The target was pyrimidine/purine nucleoside phosphorylase from Sulfurovum sp.

Target sequence: MKQFENVNVELEGNSYFDGAVTSRTVNFPDGSRKTLGFMLPGEYEFGTAAAELMEITSGELDVKLPGSDEWLSIKGGESFNVPADSKFQVKVKRVTDYCCSYL

Starting antibody Fv, numbered sequentially along each chain: VH: QVQLVESGGGVVRPGRSLRLSCAASGFTLSFRHMNWVRQAPGKGLEWVAYISTFLSKKYYRDSVKGRFTISRDDSKNTLYLQMNSLRTEDTAVYYCARLHHMIYGDDVFFSRLDVWGLGTTVTVSS VL: DIVMTQSPLSLSVTPGEPASISCRSSQSLLIGKGFSALDWYLQKPGHSPQLLIYLASEKYSGVPDRFSGSGSGTEYTLKISRVEAEDVGVYYCMQSLNVPLTFGQGTKLEIK

Structure prediction before any mutation:
Amino acid sequence: MKQFENVNVELEGNSYFDGAVTSRTVNFPDGSRKTLGFMLPGEYEFGTAAAELMEITSGELDVKLPGSDEWLSIKGGESFNVPADSKFQVKVKRVTDYCCSYL
Amino acid sequence: QVQLVESGGGVVRPGRSLRLSCAASGFTLSFRHMNWVRQAPGKGLEWVAYISTFLSKKYYRDSVKGRFTISRDDSKNTLYLQMNSLRTEDTAVYYCARLHHMIYGDDVFFSRLDVWGLGTTVTVSS
Amino acid sequence: DIVMTQSPLSLSVTPGEPASISCRSSQSLLIGKGFSALDWYLQKPGHSPQLLIYLASEKYSGVPDRFSGSGSGTEYTLKISRVEAEDVGVYYCMQSLNVPLTFGQGTKLEIK
Repeated sequence: MKQFENVNVELEGNSYFDGAVTSRTVNFPDGSRKTLGFMLPGEYEFGTAAAELMEITSGELDVKLPGSDEWLSIKGGESFNVPADSKFQVKVKRVTDYCCSYL
Repeated sequence: QVQLVESGGGVVRPGRSLRLSCAASGFTLSFRHMNWVRQAPGKGLEWVAYISTFLSKKYYRDSVKGRFTISRDDSKNTLYLQMNSLRTEDTAVYYCARLHHMIYGDDVFFSRLDVWGLGTTVTVSS
Repeated sequence: DIVMTQSPLSLSVTPGEPASISCRSSQSLLIGKGFSALDWYLQKPGHSPQLLIYLASEKYSGVPDRFSGSGSGTEYTLKISRVEAEDVGVYYCMQSLNVPLTFGQGTKLEIK
């Protein structure tokens, strides 16, 4: 099953680069949150305040994680962690659906 | 190998036009934000214009608005600067440069000009 | 427009000695607690500029370890721990927080 139940979804989402990257907040009963969105093909860099778990629902990207010069291939059904107070780069190859958890 | 090569510079009189080209290789131009930066003889660096990815939104320094147009041709992987109504103060070496950006929270920030071209010289004199 | 002010504008250094260049902005360049929208570039004689440091303290790929950047808010510093002959040129800071992007005046580094 690939759905969230008993959650509050914020009606207003975030959009970057004229919709190429999007983010929509989902609030959970335990007080935690996640964001859902998609990314069009392109190159992006993200900074983190909290540690993040990036789950890729569908699509394909390469990611360059903090402290490494290597690019890792990530496909739908895969995930990666990013430390707090850092940054990471992605090369999105196809329209990519993601879920980001703030840890 | 990532490379940017400018061309189209020359000597012109005030009021005339020039079109600069910047050929990109080793990356897809439309996936990156692109800039023109100029340097007058003996002077420092001055940002001129920027074109975004995707919808190609264009931004200009105030002194060139209405006279200069930044554009790109994705099929040729080439960036352009159309310079109309040239003035003597536009005399400079013109560089194209690739811009990076970072998303942090709800904000987008520009980060760095990581790849620069070789430059092309524009001289405007009467 | 954000005004960037560099100091000194000219620097003459004995090879092997350290060098330090300051950059001050007319307003804060902070993006967050760990990031500032401040870059450093080197333009060697007869060449185009090249990126050295971004986000105030991040070394660009291939930049020697003797270069380091620091600072926050409105004050930033580029340091060269031991100057080499190949470091000759003009150093520029640039803010990337707001359009128009703006550069400092440049600091010319020469070898004694």

All structures and binding effects here were computed, and experiments might show something different.

## Variant 1: VH M102Y

In the starting design, the first baseline, VH M102 in CDR-H3 lay against target E45, F46, G47 and K87. Changing it to tyrosine left predicted binding about the same. The ring kept all but the F46 contact and the pose shifted, with gains and losses elsewhere that may have cancelled.

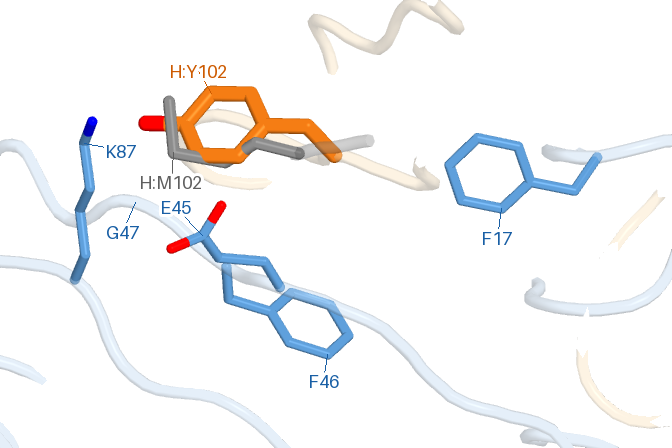
VH M102Y, with the old side chain gray, the new one orange, and target F17, E45, F46, G47 and K87 blue. Only one of the repeated predictions is pictured each time, with dashes for its possible hydrogen bonds; the text goes by what most predictions agree on, which may be fewer bonds.

## Variant 2: VH I103V + VH D107F + VL F35D

VH I103 nestled among target Y16, F17, V21 and F46, pairing its backbone with E45 and G47. VH D107 grazed target Y16, and VL F35 rested on target S86 and K87. The variant ranked worse. It could not be placed reliably, so contacts could not show which change was responsible.

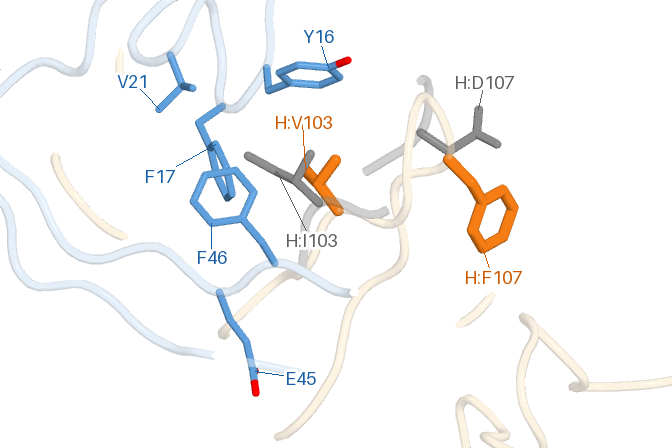
VH I103V + VH D107F with target Y16, F17, V21, E45 and F46.

## Variant 3: VH H101R

VH H101 leaned on target F17. Arginine here was disfavored by the calculation. It still reached F17, but a flexible, charged chain may suit that aromatic surface less well than a compact ring.

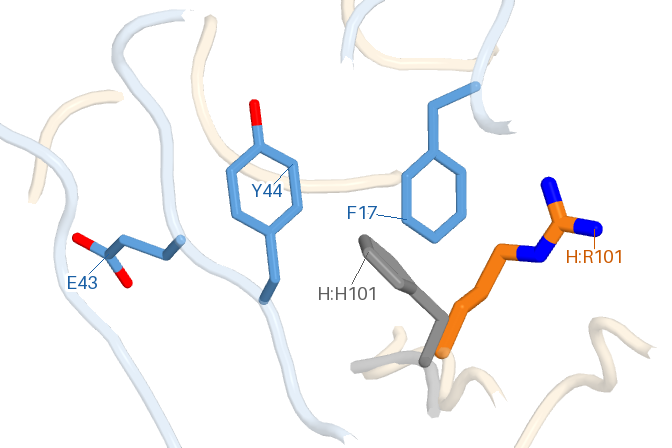
VH H101R beside target F17, E43 and Y44.

## Variant 4: VH K57V + VH S111Y + VL F35T

VH K57 and VH S111 skimmed target D18 and E45, respectively, while VL F35 contacted target S86 and K87. Predicted binding was weaker. The valine met D18 and the tyrosine hydrogen-bonded to E45, but the threonine made no lasting contact, and VH R112 lost its salt bridge to target E45. Those losses may have outweighed the gains.

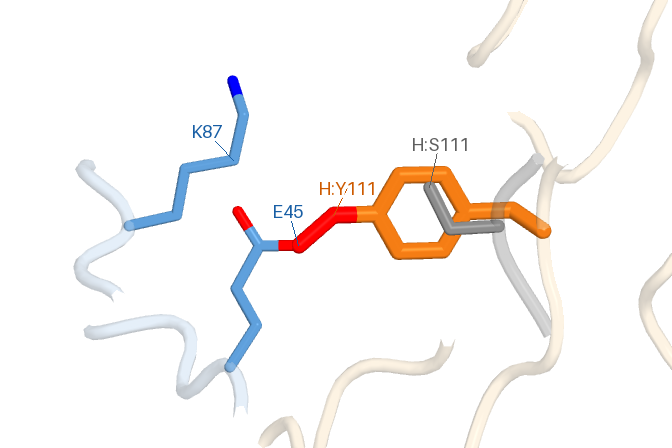
VH S111Y near target E45 and K87.

## Variant 5: VH H101Y

Tyrosine replaced the histidine lying against target F17, and the variant ranked level with the baseline, which was retained. The F17 contact survived. Set beside the arginine result, this suggested that an aromatic ring suited the position.

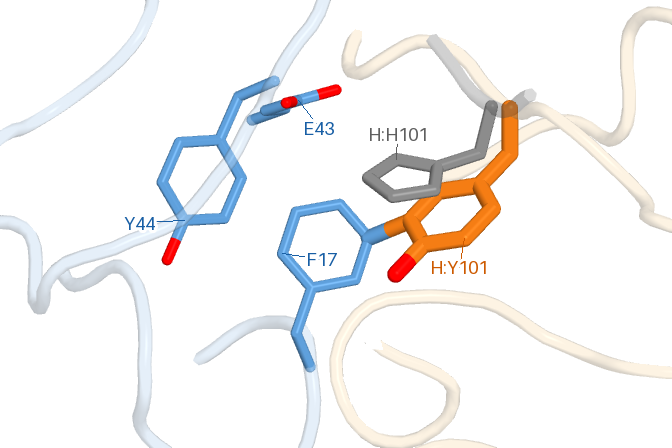
VH H101Y beside target F17, E43 and Y44.

## Variant 6: VL F35D

VL F35, the CDR-L1 residue against target S86 and K87, became aspartate with no accompanying change. This was predicted to weaken binding greatly, and no dependable pose emerged. An acid near a lysine can look attractive, but the ring probably supplied nonpolar packing that a small carboxylate could not replace.

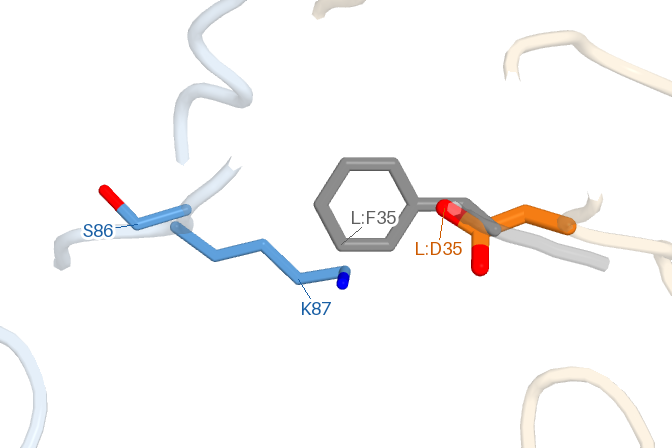
VL F35D with target S86 and K87.

## Variant 7: VH F54D

VH F54 in CDR-H2 touched target F17 and A20. The aspartate variant ranked better and became the baseline. The new residue sat against target D18, where like charges should repel, so local contacts did not explain the gain. Farther away, VL Y54 picked up a contact with target K87 as VH M102 lost one.

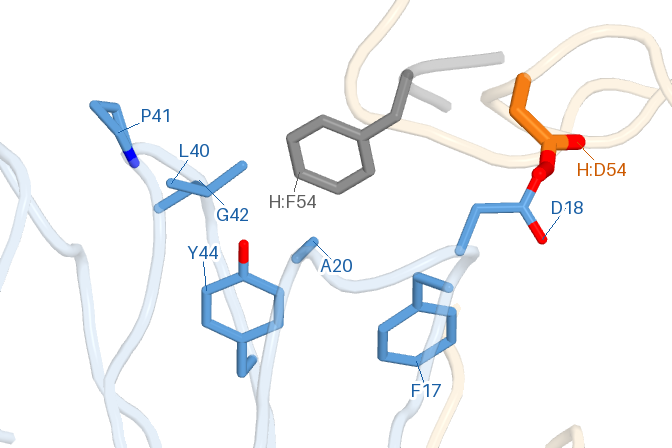
VH F54D among target residues including F17, D18 and A20.

## Variant 8: VH G105N

The backbone of VH G105 hydrogen-bonded to target Y16. The calculation favored asparagine, and the change was kept. The new residue only brushed target A49, while neighboring VH D106 traded its hydrogen bond to target N14 for a backbone bond to Y16. Since glycine is unusually flexible, the benefit may have come from settling the loop.

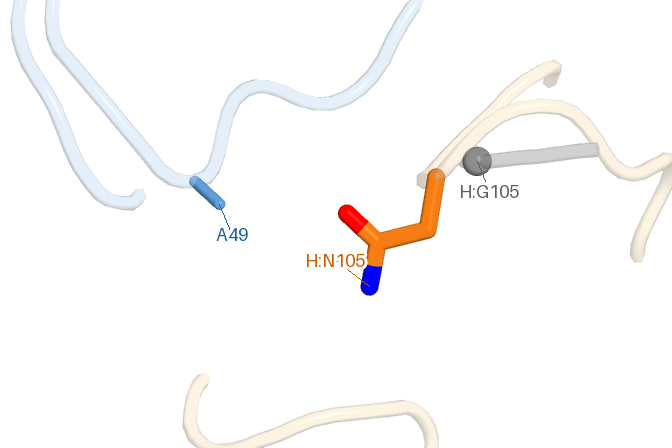
VH G105N near target A49.

## Variant 9: VH F109Y

VH F109 had no persistent contact with the target. With tyrosine, predicted binding was stronger, giving a new baseline. In a shifted pose the ring lay against target Y16 and F17, VH F31 paired backbones with target E43, and VH H33 hydrogen-bonded to target D18. The added hydroxyl may have encouraged this arrangement, despite some lost packing at VH M102 and Y104.

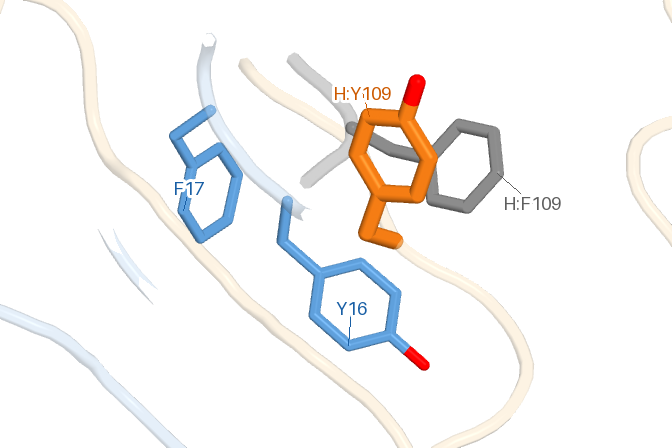
VH F109Y by target Y16 and F17, with the old binder laid onto the new pose.

## Variant 10: VH T53R + VH Y59H + VH Y104S

VH T53 and VH Y59 made glancing contacts with target P41 and D18, respectively, and VH Y104 covered target G47. Together the changes ranked far worse, leaving the pose uncertain. Removing the ring over G47 or crowding the interface with arginine could have contributed, but neither was tested alone.

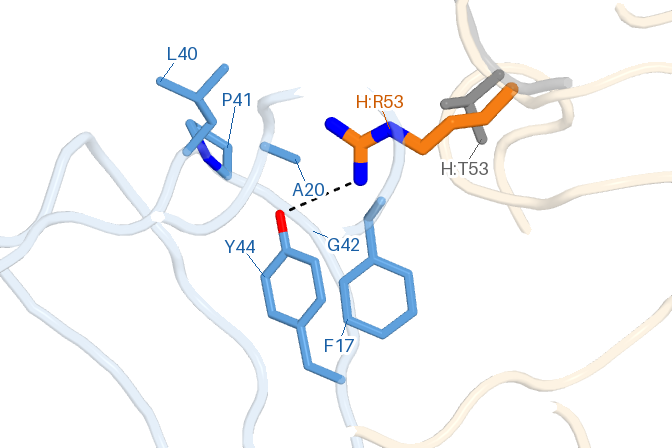
VH T53R near target F17, L40, P41 and G42, with the old binder laid onto the new pose.

## Variant 11: VH F31Y

VH F31 in CDR-H1 ran along target P41, G42 and E43, with a backbone hydrogen bond to E43. Tyrosine probably ranked worse and was not kept. It preserved all those contacts, leaving no clear local explanation, although VH Y109 lost its packing against target F17.

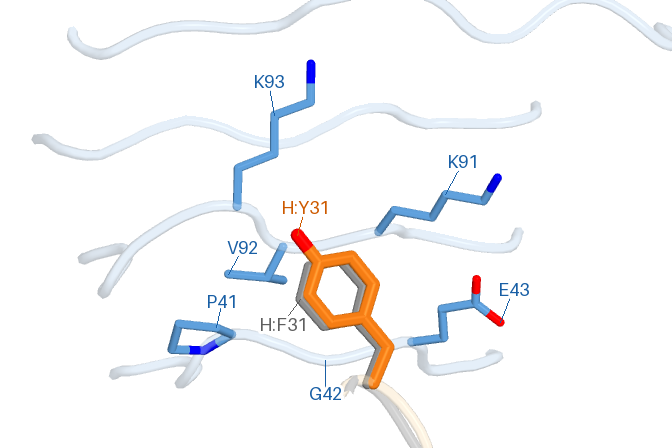
VH F31Y among target residues including P41, G42 and E43.

## Variant 12: VH H101E + VH I103L + VH D107E

In the baseline, VH H101 touched target F17 and paired backbones with E45. VH I103 filled the hydrophobic patch of target Y16, F17, V21 and F46, and the backbone of VH D107 bonded to target Y16. The combination was predicted to weaken binding. Positions 101 and 107 lost their backbone bonds, leucine missed V21, and a shift in pose drew VH F31 off target P41 and G42. Any of these losses might have mattered.

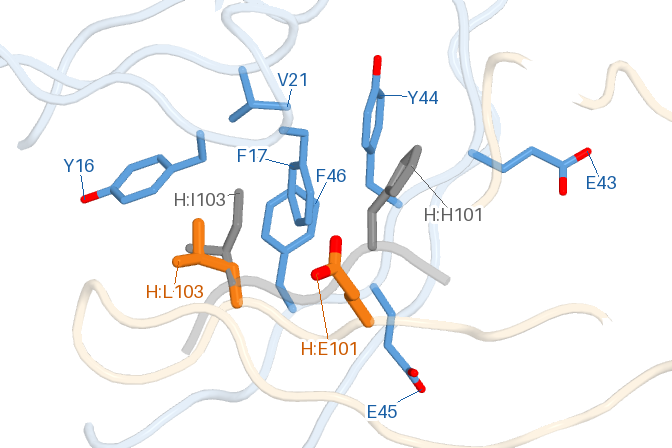
VH H101E + VH I103L with target residues including Y16, F17, V21, E45 and F46.

## Variant 13: VH I103L

Only the isoleucine in that hydrophobic patch was changed. Predicted binding was essentially unaltered, and the baseline stood. Leucine gave up target V21 but held Y16, F17, F46 and the backbone bonds to E45 and G47. This tolerance pointed toward one or both glutamates as the liability in variant 12.

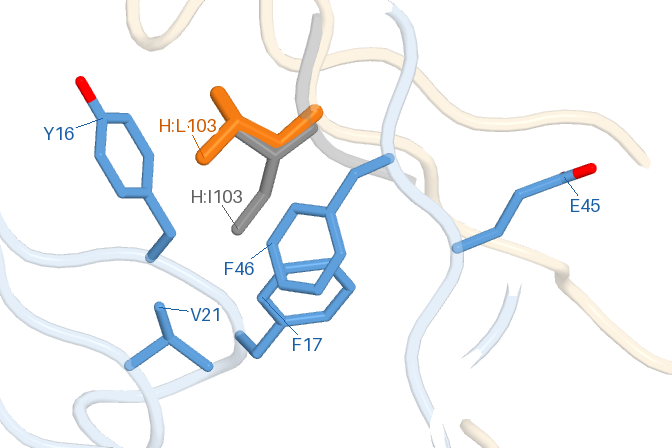
VH I103L against target Y16, F17, V21, E45 and F46.

## Variant 14: VH H101Q

Glutamine replaced the histidine that contacted target F17 and the E45 backbone. The change was disfavored by the calculation. As in variant 12, F17 contact remained, the backbone bond disappeared, and VH F31 slid off target P41 and G42. A ring at VH 101 may have helped hold the pose in a way flexible polar chains could not.

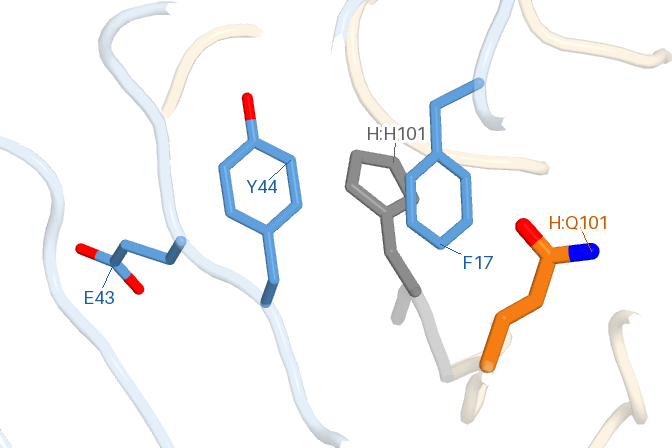
VH H101Q beside target F17, E43 and Y44.

## Variant 15: VH R32Y + VH S52N + VH I103L

VH R32 formed a salt bridge with target E43, VH S52 lay at the edge of target D18, and VH I103 occupied the hydrophobic patch. Predicted binding was far stronger, and all three changes entered the baseline.

The tyrosine packed against target E43 and hydrogen-bonded to it, and leucine kept the aromatic contacts. The asparagine still only grazed target D18, but VH T53 gained hydrogen bonds to that aspartate and VH H33 packed against it. Since leucine alone had been neutral, the gain likely involved one or both of the other changes, possibly in concert with it.

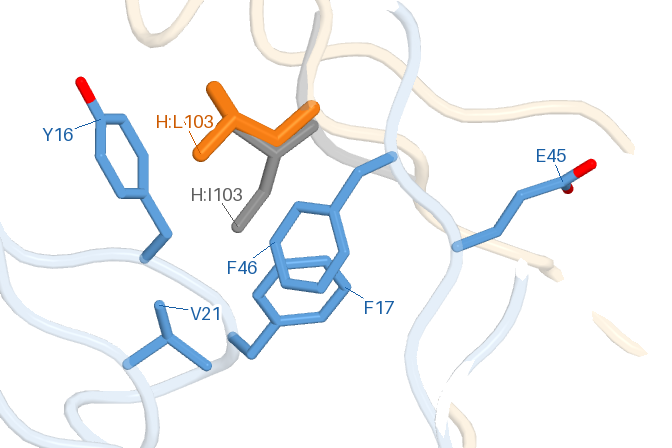
VH I103L, one of the three changes, with target Y16, F17, V21, E45 and F46.

## Variant 16: VH L113M

VH L113 made no sustained contact with the target. Methionine ranked about the same and was not adopted. It also stayed off the target, as might be expected for a conservative swap outside the contact surface.

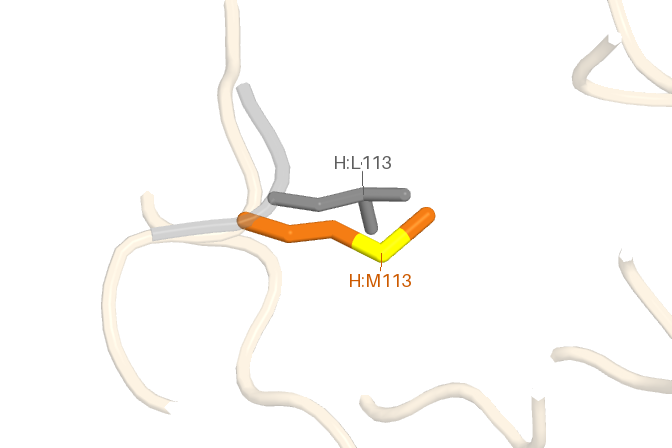
VH L113M, with no target residue close enough to draw.

## Variant 17: VH D54S

VH D54 sat close to the like charge of target D18. Serine was strongly disfavored by the calculation. It scarcely reached D18, while VH Y109 lost a hydrogen bond to the target F17 backbone and VH Y104 left target T48. Aspartate had now outranked both phenylalanine and serine, perhaps by indirectly supporting the wider interface, though its own contacts did not show how.

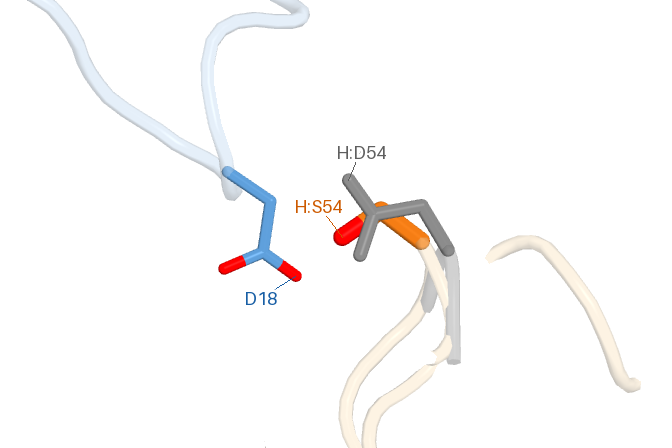
VH D54S next to target D18.

## Variant 18: VH N105I

By this stage VH N105 paired backbones with target G47 and rested on A49. Isoleucine was predicted to weaken binding sharply, and no reliable pose was found. Glycine and asparagine readily adopt backbone turns that beta-branched isoleucine resists, so the loop may have lost its shape.

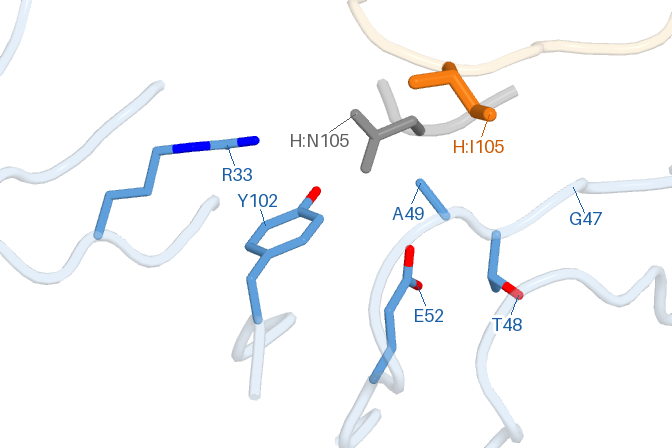
VH N105I among target residues including G47, T48 and A49.

## What the predictions favored

The best design was variant 15, which ranked far better than the start and had a confidently predicted interface. It carried R32Y + S52N + F54D + I103L + G105N + F109Y, all in VH.

Final sequence: VH: QVQLVESGGGVVRPGRSLRLSCAASGFTLSFYHMNWVRQAPGKGLEWVAYINTDLSKKYYRDSVKGRFTISRDDSKNTLYLQMNSLRTEDTAVYYCARLHHMLYNDDVYFSRLDVWGLGTTVTVSS VL: DIVMTQSPLSLSVTPGEPASISCRSSQSLLIGKGFSALDWYLQKPGHSPQLLIYLASEKYSGVPDRFSGSGSGTEYTLKISRVEAEDVGVYYCMQSLNVPLTFGQGTKLEIK

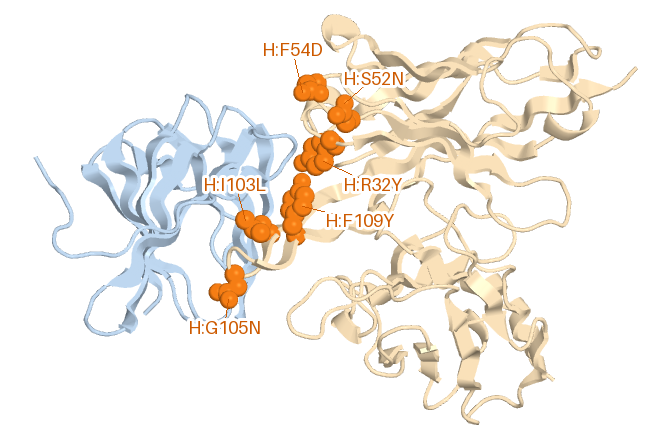
The whole final complex, with the target pale blue, the binder pale orange and side chains that differ from the start as orange spheres.

The predictions favored an interface carried by CDR-H3, its backbone paired with target E45 and G47. Around target Y16, F17 and F46, they preferred isoleucine or leucine at VH 103, histidine or tyrosine at VH 101, and tyrosine at VH 109. Asparagine suited VH 105, while VH Y104 covered target G47 to A49, and VH M102 and R112 met target E45 through packing and a salt bridge, respectively.

Beside this core, the favored design placed VH F31 along target P41 to E43 and offered hydrogen bonds to the target's acids, from VH Y32 to E43 and from VH H33 and T53 to D18. Aspartate was preferred at VH 54 despite the nearby like charge.

The calculations argued against flexible polar chains at VH 101, isoleucine at VH 105, serine at VH 54, aspartate in place of the VL F35 ring, and probably tyrosine at VH 31.